# Editing an antibody Fv against a cold-shock protein

The target is a cold-shock protein from an Actinomycetota bacterium.

Target sequence: MGTFAATDAPFVEGVLSGLVVEFDSPAGLGYIDSVSGDRYLFHCIAIADGSREITVGQKVLFEIVMRFAKSEAWNIQKND

Starting Fv, numbered sequentially along each chain: VH: QVQLQESGPGLVAPSQSLSITCTVSGFSLTRYIVNWVRQPPGKGLEWLGMINLLGSTNYNSALKSRLSISKDNSKSQVFLKMNSLHTDDTARYYCARSVLYDMDYWGQGTTLTVSS VL: DIVLTQSPASLSASVGETVTITCRASGNLYDILAWYQQKQGKSPQLLVYSADDLEDGVPSRFSGSGSGTQYSLKINSLQPEDFGSYYCQHVAGGRFTFGGGTKLEIK

All structures and outcomes described here are model predictions, and none comes from an experiment.

## Round 1: VL p.Tyr49Asn

How does a smaller, polar residue fare at this framework position?

Result: It ranks higher than the starting design and becomes the template. VL Tyr49 packs against target Arg67 and Phe68. Asparagine keeps the Phe68 contact and hydrogen-bonds to Arg67, which may explain the gain in this setting.

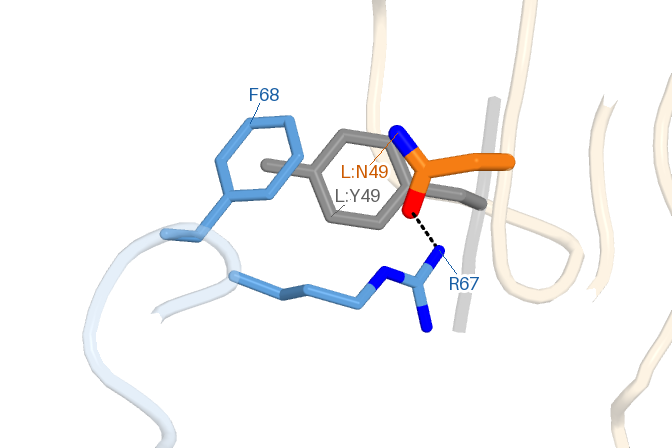
VL p.Tyr49Asn beside target Arg67 and Phe68, with the old side chain gray, the new one orange and target residues blue. These views use one predicted model apiece and draw its polar contacts as dashes; the discussion ignores those that don't recur across predictions.

## Round 2: VH p.Asp102Tyr

What follows from exchanging an acid for an aromatic ring in CDR-H3?

Result: A predicted loss, so the template stays. VH Asp102 forms a salt bridge with target Arg67, whereas tyrosine rests against Phe68. That packing apparently cannot make up for the lost charge pair.

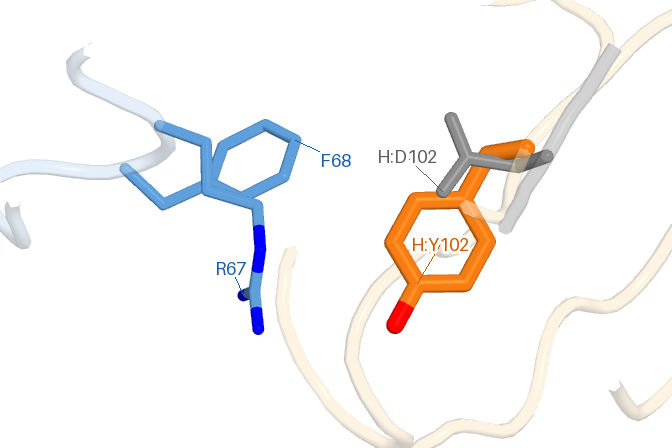
VH p.Asp102Tyr with target Arg67 and Phe68.

## Round 3: VH p.Tyr101Phe

What does removing a CDR-H3 hydroxyl do?

Result: The variant greatly underperforms in silico and is dropped. VH Tyr101 lies against target His43, Arg67 and Glu72 and hydrogen-bonds to Glu72. Phenylalanine yields no reliable pose, suggesting that the hydroxyl helps anchor the loop.

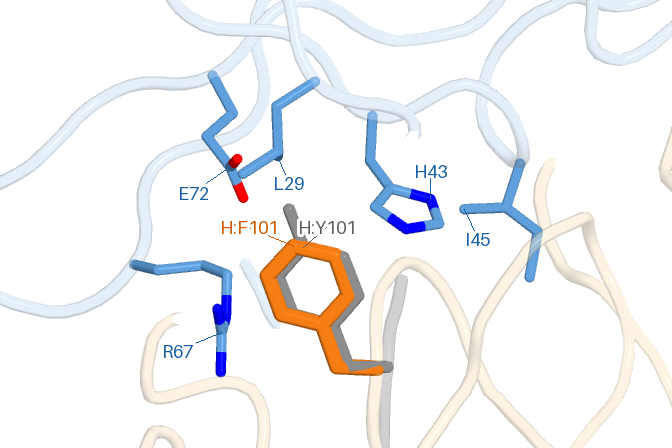
VH p.Tyr101Phe overlaid on the template's pose, with target His43, Arg67 and Glu72.

## Round 4: VH p.Leu100Gln

How does an amide compare with leucine in CDR-H3?

Result: It ranks far lower and is discarded. VH Leu100 nestles against target strand residues Val65, Arg67, Glu72 and Trp74. With glutamine the placement becomes uncertain, probably because a polar group suits the valine and tryptophan surfaces poorly.

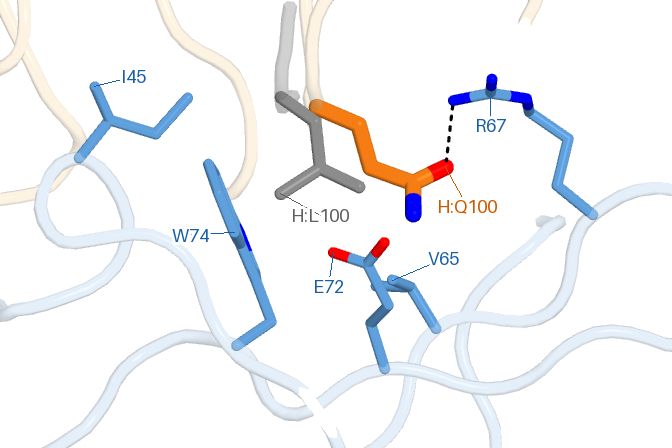
VH p.Leu100Gln with target Val65, Arg67, Glu72 and Trp74.

## Round 5: VL p.Leu54Tyr

What happens when this CDR-L2 leucine becomes aromatic?

Result: A large predicted gain makes this the template. Both side chains only graze target Phe68, so direct contact does not explain it. Elsewhere, VH Asp104 gains a salt bridge to target Arg67 and VL Tyr30 packs against target Pro26, hinting at an indirect effect.

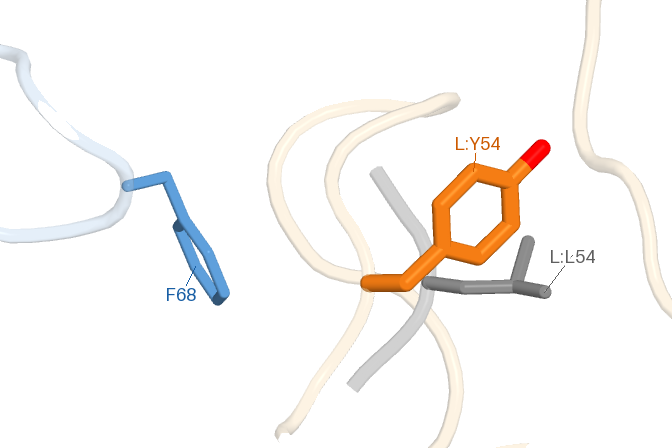
VL p.Leu54Tyr near target Phe68.

## Round 6: VH p.Leu54Gly

What comes of removing a CDR-H2 side chain?

Result: The edit is predicted to be strongly deleterious and is not kept. VH Leu54 covers Ala48 in a target loop, which glycine scarcely reaches, and the pose shifts. Lost nonpolar packing and a more flexible backbone could both contribute.

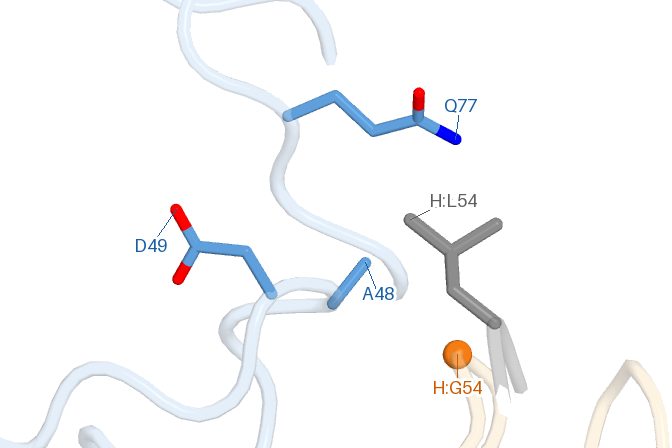
VH p.Leu54Gly with target Ala48, Asp49 and Gln77.

## Round 7: VL p.Asn49Tyr

How does the original framework tyrosine fare in the current template?

Result: It is far inferior by the score, and asparagine stays. Either residue now packs against target Phe68, but with tyrosine the pose moves. VH Ile33 loses target Ile45, and VH Asp104 loses its bridge to target Arg67. The larger ring may alter how the Fv sits.

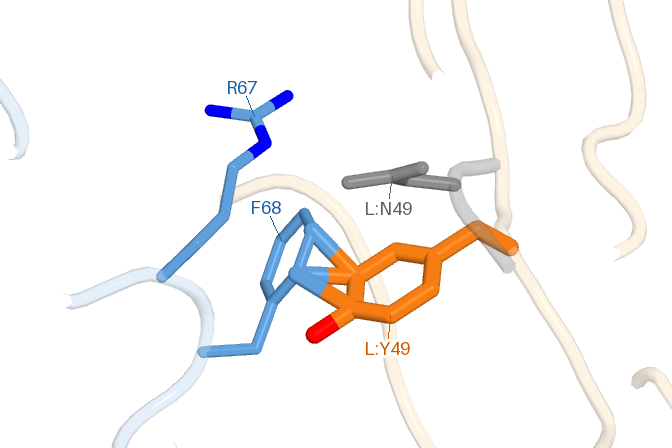
VL p.Asn49Tyr with target Arg67 and Phe68.

## Round 8: VL p.Ile32Trp and VL p.Asn49Gln

What do larger residues in CDR-L1 and the framework do together?

Result: The pair ranks much lower, leaving the template unchanged. In the template, VL Ile32 brushes target Leu29 and His43, while VL Asn49 meets target Phe68. The variant has no dependable pose, and neither edit can be singled out.

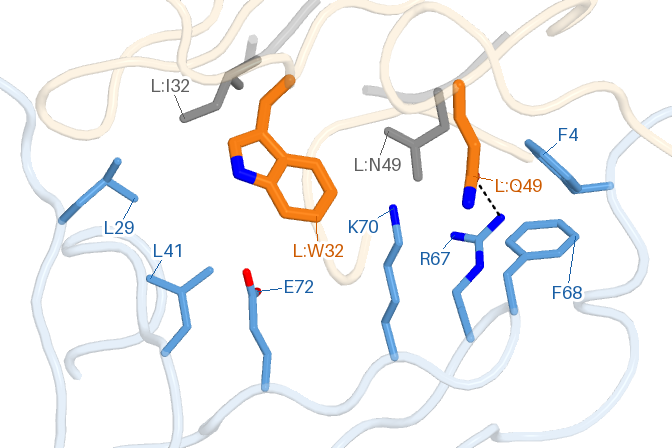
VL p.Ile32Trp and VL p.Asn49Gln with target Leu29, Arg67 and Phe68.

## Round 9: VL p.Gly94Leu

What is the effect of adding a side chain in CDR-L3?

Result: A large predicted loss, and the edit is set aside. VL Gly94 lightly touches target Ile45 and Arg52. With leucine the complex cannot be modelled confidently, so contacts offer no explanation.

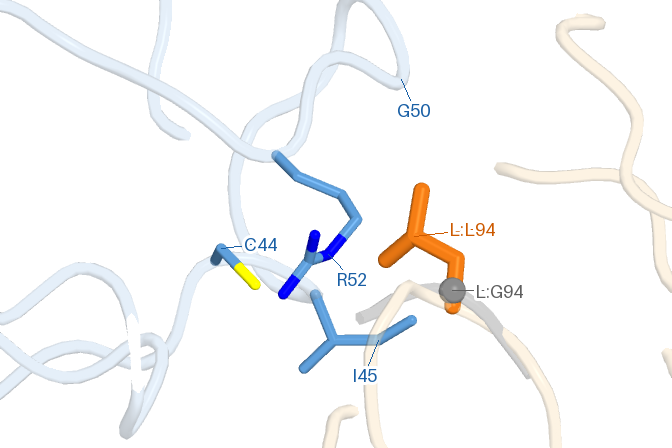
VL p.Gly94Leu overlaid on the template's pose, with target Cys44, Ile45 and Arg52.

## Round 10: VL p.Asn49Tyr and VL p.Ala92Leu

How does the framework tyrosine combine with a CDR-L3 leucine?

Result: The combination underperforms badly in silico and is dropped. VL Tyr49 retains target Phe68, and VL Leu92 reaches target Ala27, where alanine has no consistent contact. VL Tyr30 loses target Pro26. The added packing does not rescue the tyrosine edit of round 7.

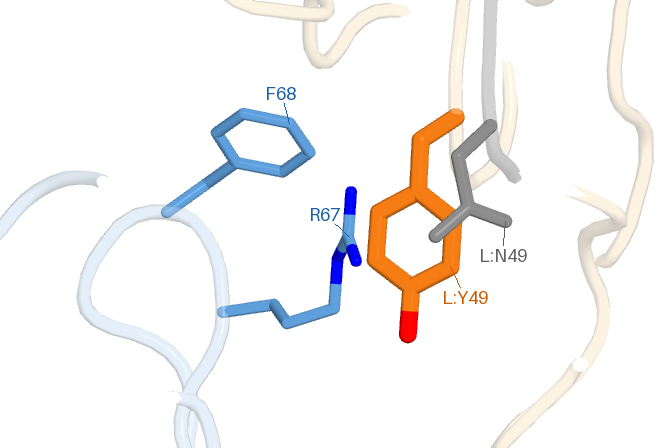
VL p.Asn49Tyr with target Arg67 and Phe68.

## Round 11: VL p.Ile32Phe

What does an aromatic ring do here in CDR-L1, with no other edit?

Result: It ranks far below the template, which stands. The light touch of VL Ile32 on target Leu29 and His43 gives way to an unreliable pose. Together with round 8, this suggests little room for a bulky ring.

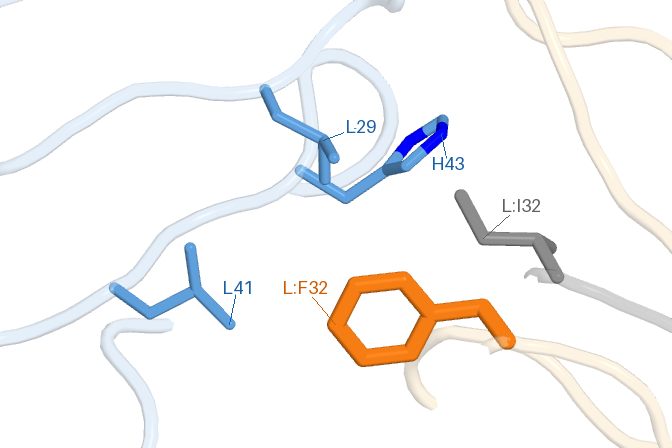
VL p.Ile32Phe with target Leu29, Leu41 and His43.

## Round 12: VH p.Arg31Asn

How does a neutral residue compare with arginine in CDR-H1?

Result: It is much inferior by the score and is not retained. Asparagine preserves the packing on target Phe11 and the backbone hydrogen bond to target Trp74. It loses the salt bridge to target Glu63, the likeliest cause of the drop.

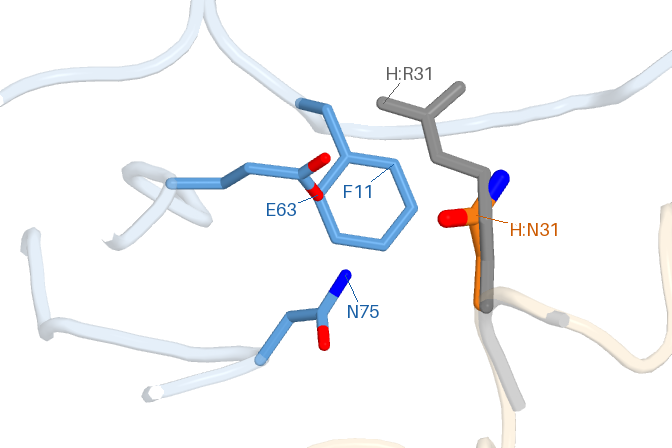
VH p.Arg31Asn with target Phe11, Glu63 and Asn75.

## Round 13: VL p.Asn49Tyr and VL p.Gly94Leu

What happens when the edits from rounds 7 and 9 are combined?

Result: The pair outperforms the template in silico and replaces it. VL Tyr49 packs against target Arg67 as well as Phe68. VL Leu94 reaches Cys44 and Ile45 in a target helix, along with nearby Arg52, and VL Phe96 also settles against Ile45. The contacts from VH Asp104 to target Arg67 and VL Tyr30 to target Pro26 disappear.

Each edit alone is a large predicted loss on the same template, so the gain belongs to the combination. Perhaps tyrosine favors a seating of the Fv that lets leucine cover this nonpolar patch.

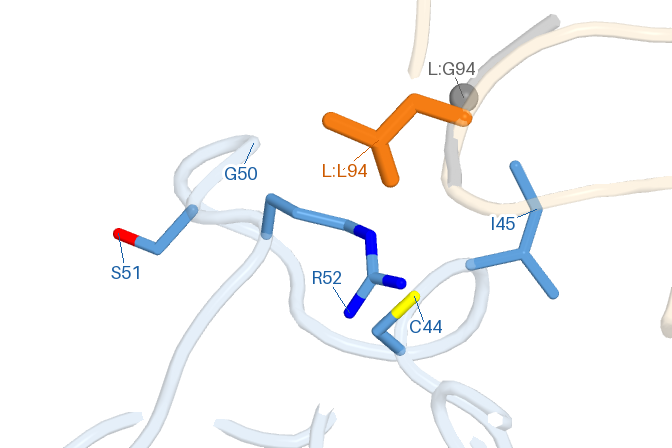
VL p.Gly94Leu with target Cys44, Ile45 and Arg52.

## Round 14: VH p.Asn52Pro

What does proline do in CDR-H2?

Result: It is predicted to be highly deleterious, and the template stays. VH Asn52 hydrogen-bonds to the backbone of target Ala48. Proline cannot donate that bond and restricts the loop, which may explain why the Fv adopts a different pose, with proline just skimming target Glu63.

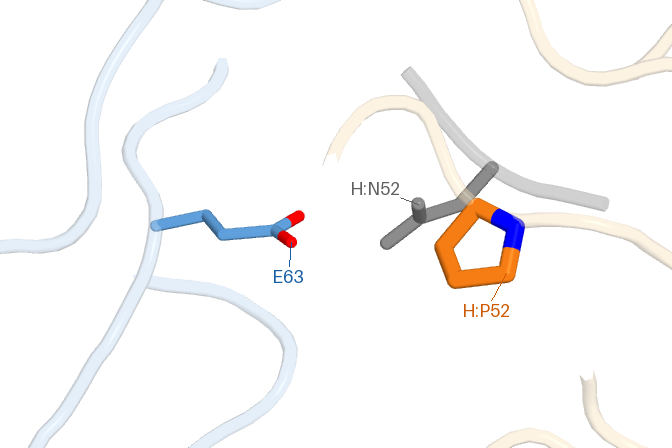
VH p.Asn52Pro near target Glu63, with the old binder overlaid on the new pose.

## Round 15: VH p.Ser56Arg

How does a long, positive side chain fare in CDR-H2?

Result: It ranks far lower and is discarded. VH Ser56 makes only slight contact with target Asp49 and Gly50. Despite that nearby acid, arginine gives no trustworthy pose, possibly because it is too large.

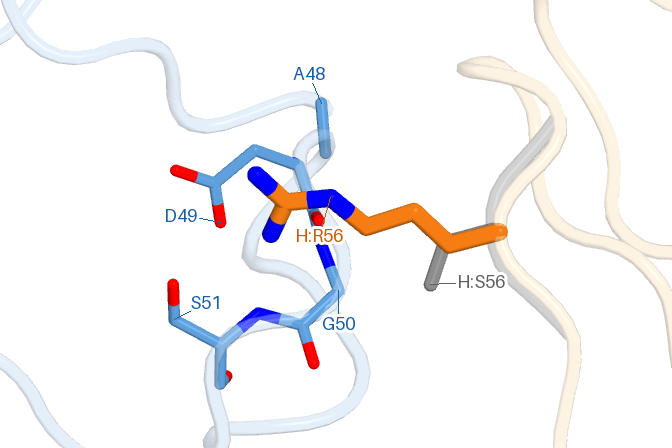
VH p.Ser56Arg overlaid on the template's pose, with target Asp49 and Gly50.

## Round 16: VH p.Leu54Ile and VH p.Arg97Ile

What follows from placing isoleucine in both CDR-H2 and CDR-H3?

Result: A large predicted loss, so neither edit is kept. The pose shifts, and VH residue 54 leaves target Ala48 for Gly14 and Glu63. VH residue 97 gives up its faint contact with target Asp8, and VL Phe96 loses target Ile45. Either altered branching or lost charge could be responsible.

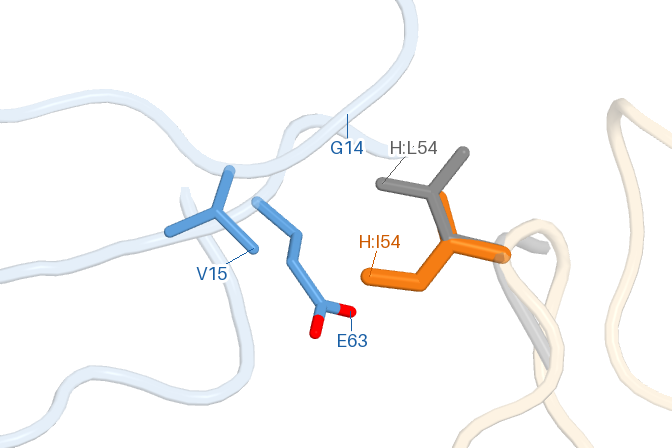
VH p.Leu54Ile with target Gly14, Val15 and Glu63, the old binder overlaid on the new pose.

## Round 17: VH p.Tyr101Phe and VL p.Tyr30Leu

What comes of replacing tyrosines in both CDR-H3 and CDR-L1?

Result: The variant greatly underperforms in silico and is dropped. In the template, VH Tyr101 packs against target His43, Ile45 and Glu72 and hydrogen-bonds to Glu72, while VL Tyr30 covers target Ala27 and Leu29. No convincing pose remains. The VH edit alone has that effect in round 3, so the VL edit's share is unknown.

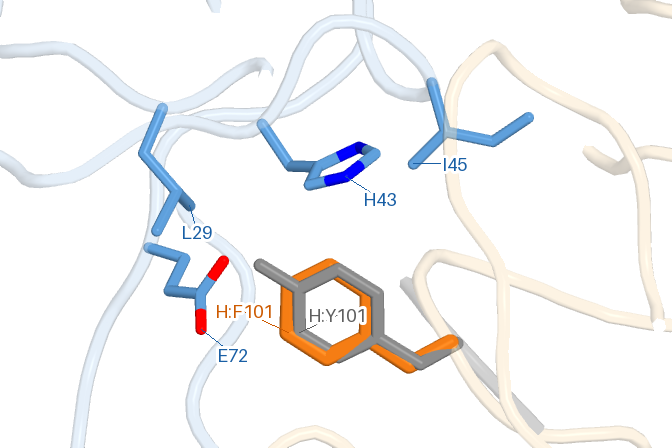
VH p.Tyr101Phe overlaid on the template's pose, with target His43, Ile45 and Glu72.

## Round 18: VH p.Asn52Met

How does a flexible, nonpolar residue compare with this CDR-H2 asparagine?

Result: It is far inferior by the score and is not kept. The hydrogen bond to target Ala48 disappears, and methionine packs against target Asn75 in a different pose. As with proline, this suggests that asparagine helps position the Fv.

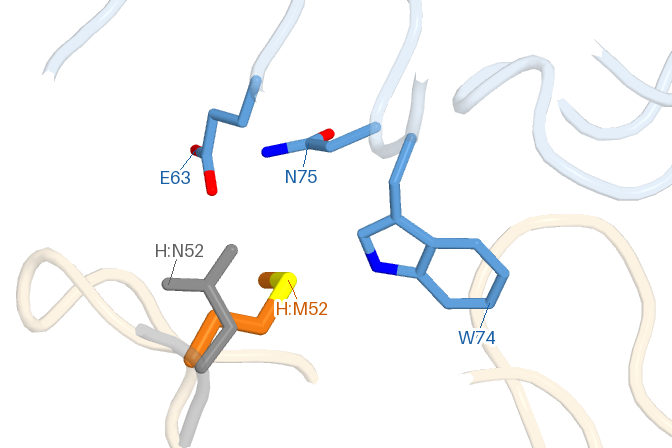
VH p.Asn52Met with target Glu63, Trp74 and Asn75, the old binder overlaid on the new pose.

## The final design

The best design comes from round 13. It ranks far above the start and has a confidently predicted interface. It carries VL p.Leu54Tyr and VL p.Gly94Leu, with VL Tyr49 restored.

Final sequence: VH: QVQLQESGPGLVAPSQSLSITCTVSGFSLTRYIVNWVRQPPGKGLEWLGMINLLGSTNYNSALKSRLSISKDNSKSQVFLKMNSLHTDDTARYYCARSVLYDMDYWGQGTTLTVSS VL: DIVLTQSPASLSASVGETVTITCRASGNLYDILAWYQQKQGKSPQLLVYSADDYEDGVPSRFSGSGSGTQYSLKINSLQPEDFGSYYCQHVAGLRFTFGGGTKLEIK

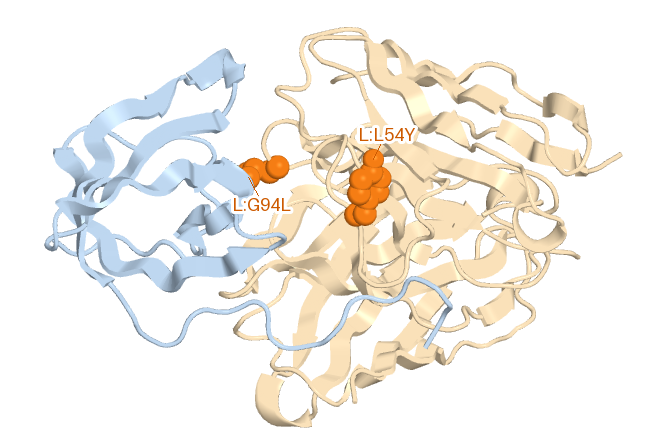
The final complex, with the target pale blue, the binder pale orange and side chains that differ from the start as orange spheres.

## What this target wants from a binder

The predictions favor nonpolar cover for two target patches. VH Val99 and Leu100 pack against target Val65 and Trp74, while VH Ile33 and VL Val91, Leu94 and Phe96 gather around target Ile45. VL Leu94 is favored only together with VL Tyr49, which lies against target Arg67 and Phe68. VH Leu54 covers target Ala48, and tyrosine is preferred at VL 54 for reasons that remain unclear.

They also favor specific polar partners: VH Arg31 for target Glu63, VH Asp102 for target Arg67, the VH Tyr101 hydroxyl for target Glu72, and the VH Asn52 amide for the backbone of target Ala48.

The models argue against removing those partners, making VH 100 polar, stripping VH 54 to glycine, or placing a large ring at VL 32 or arginine at VH 56.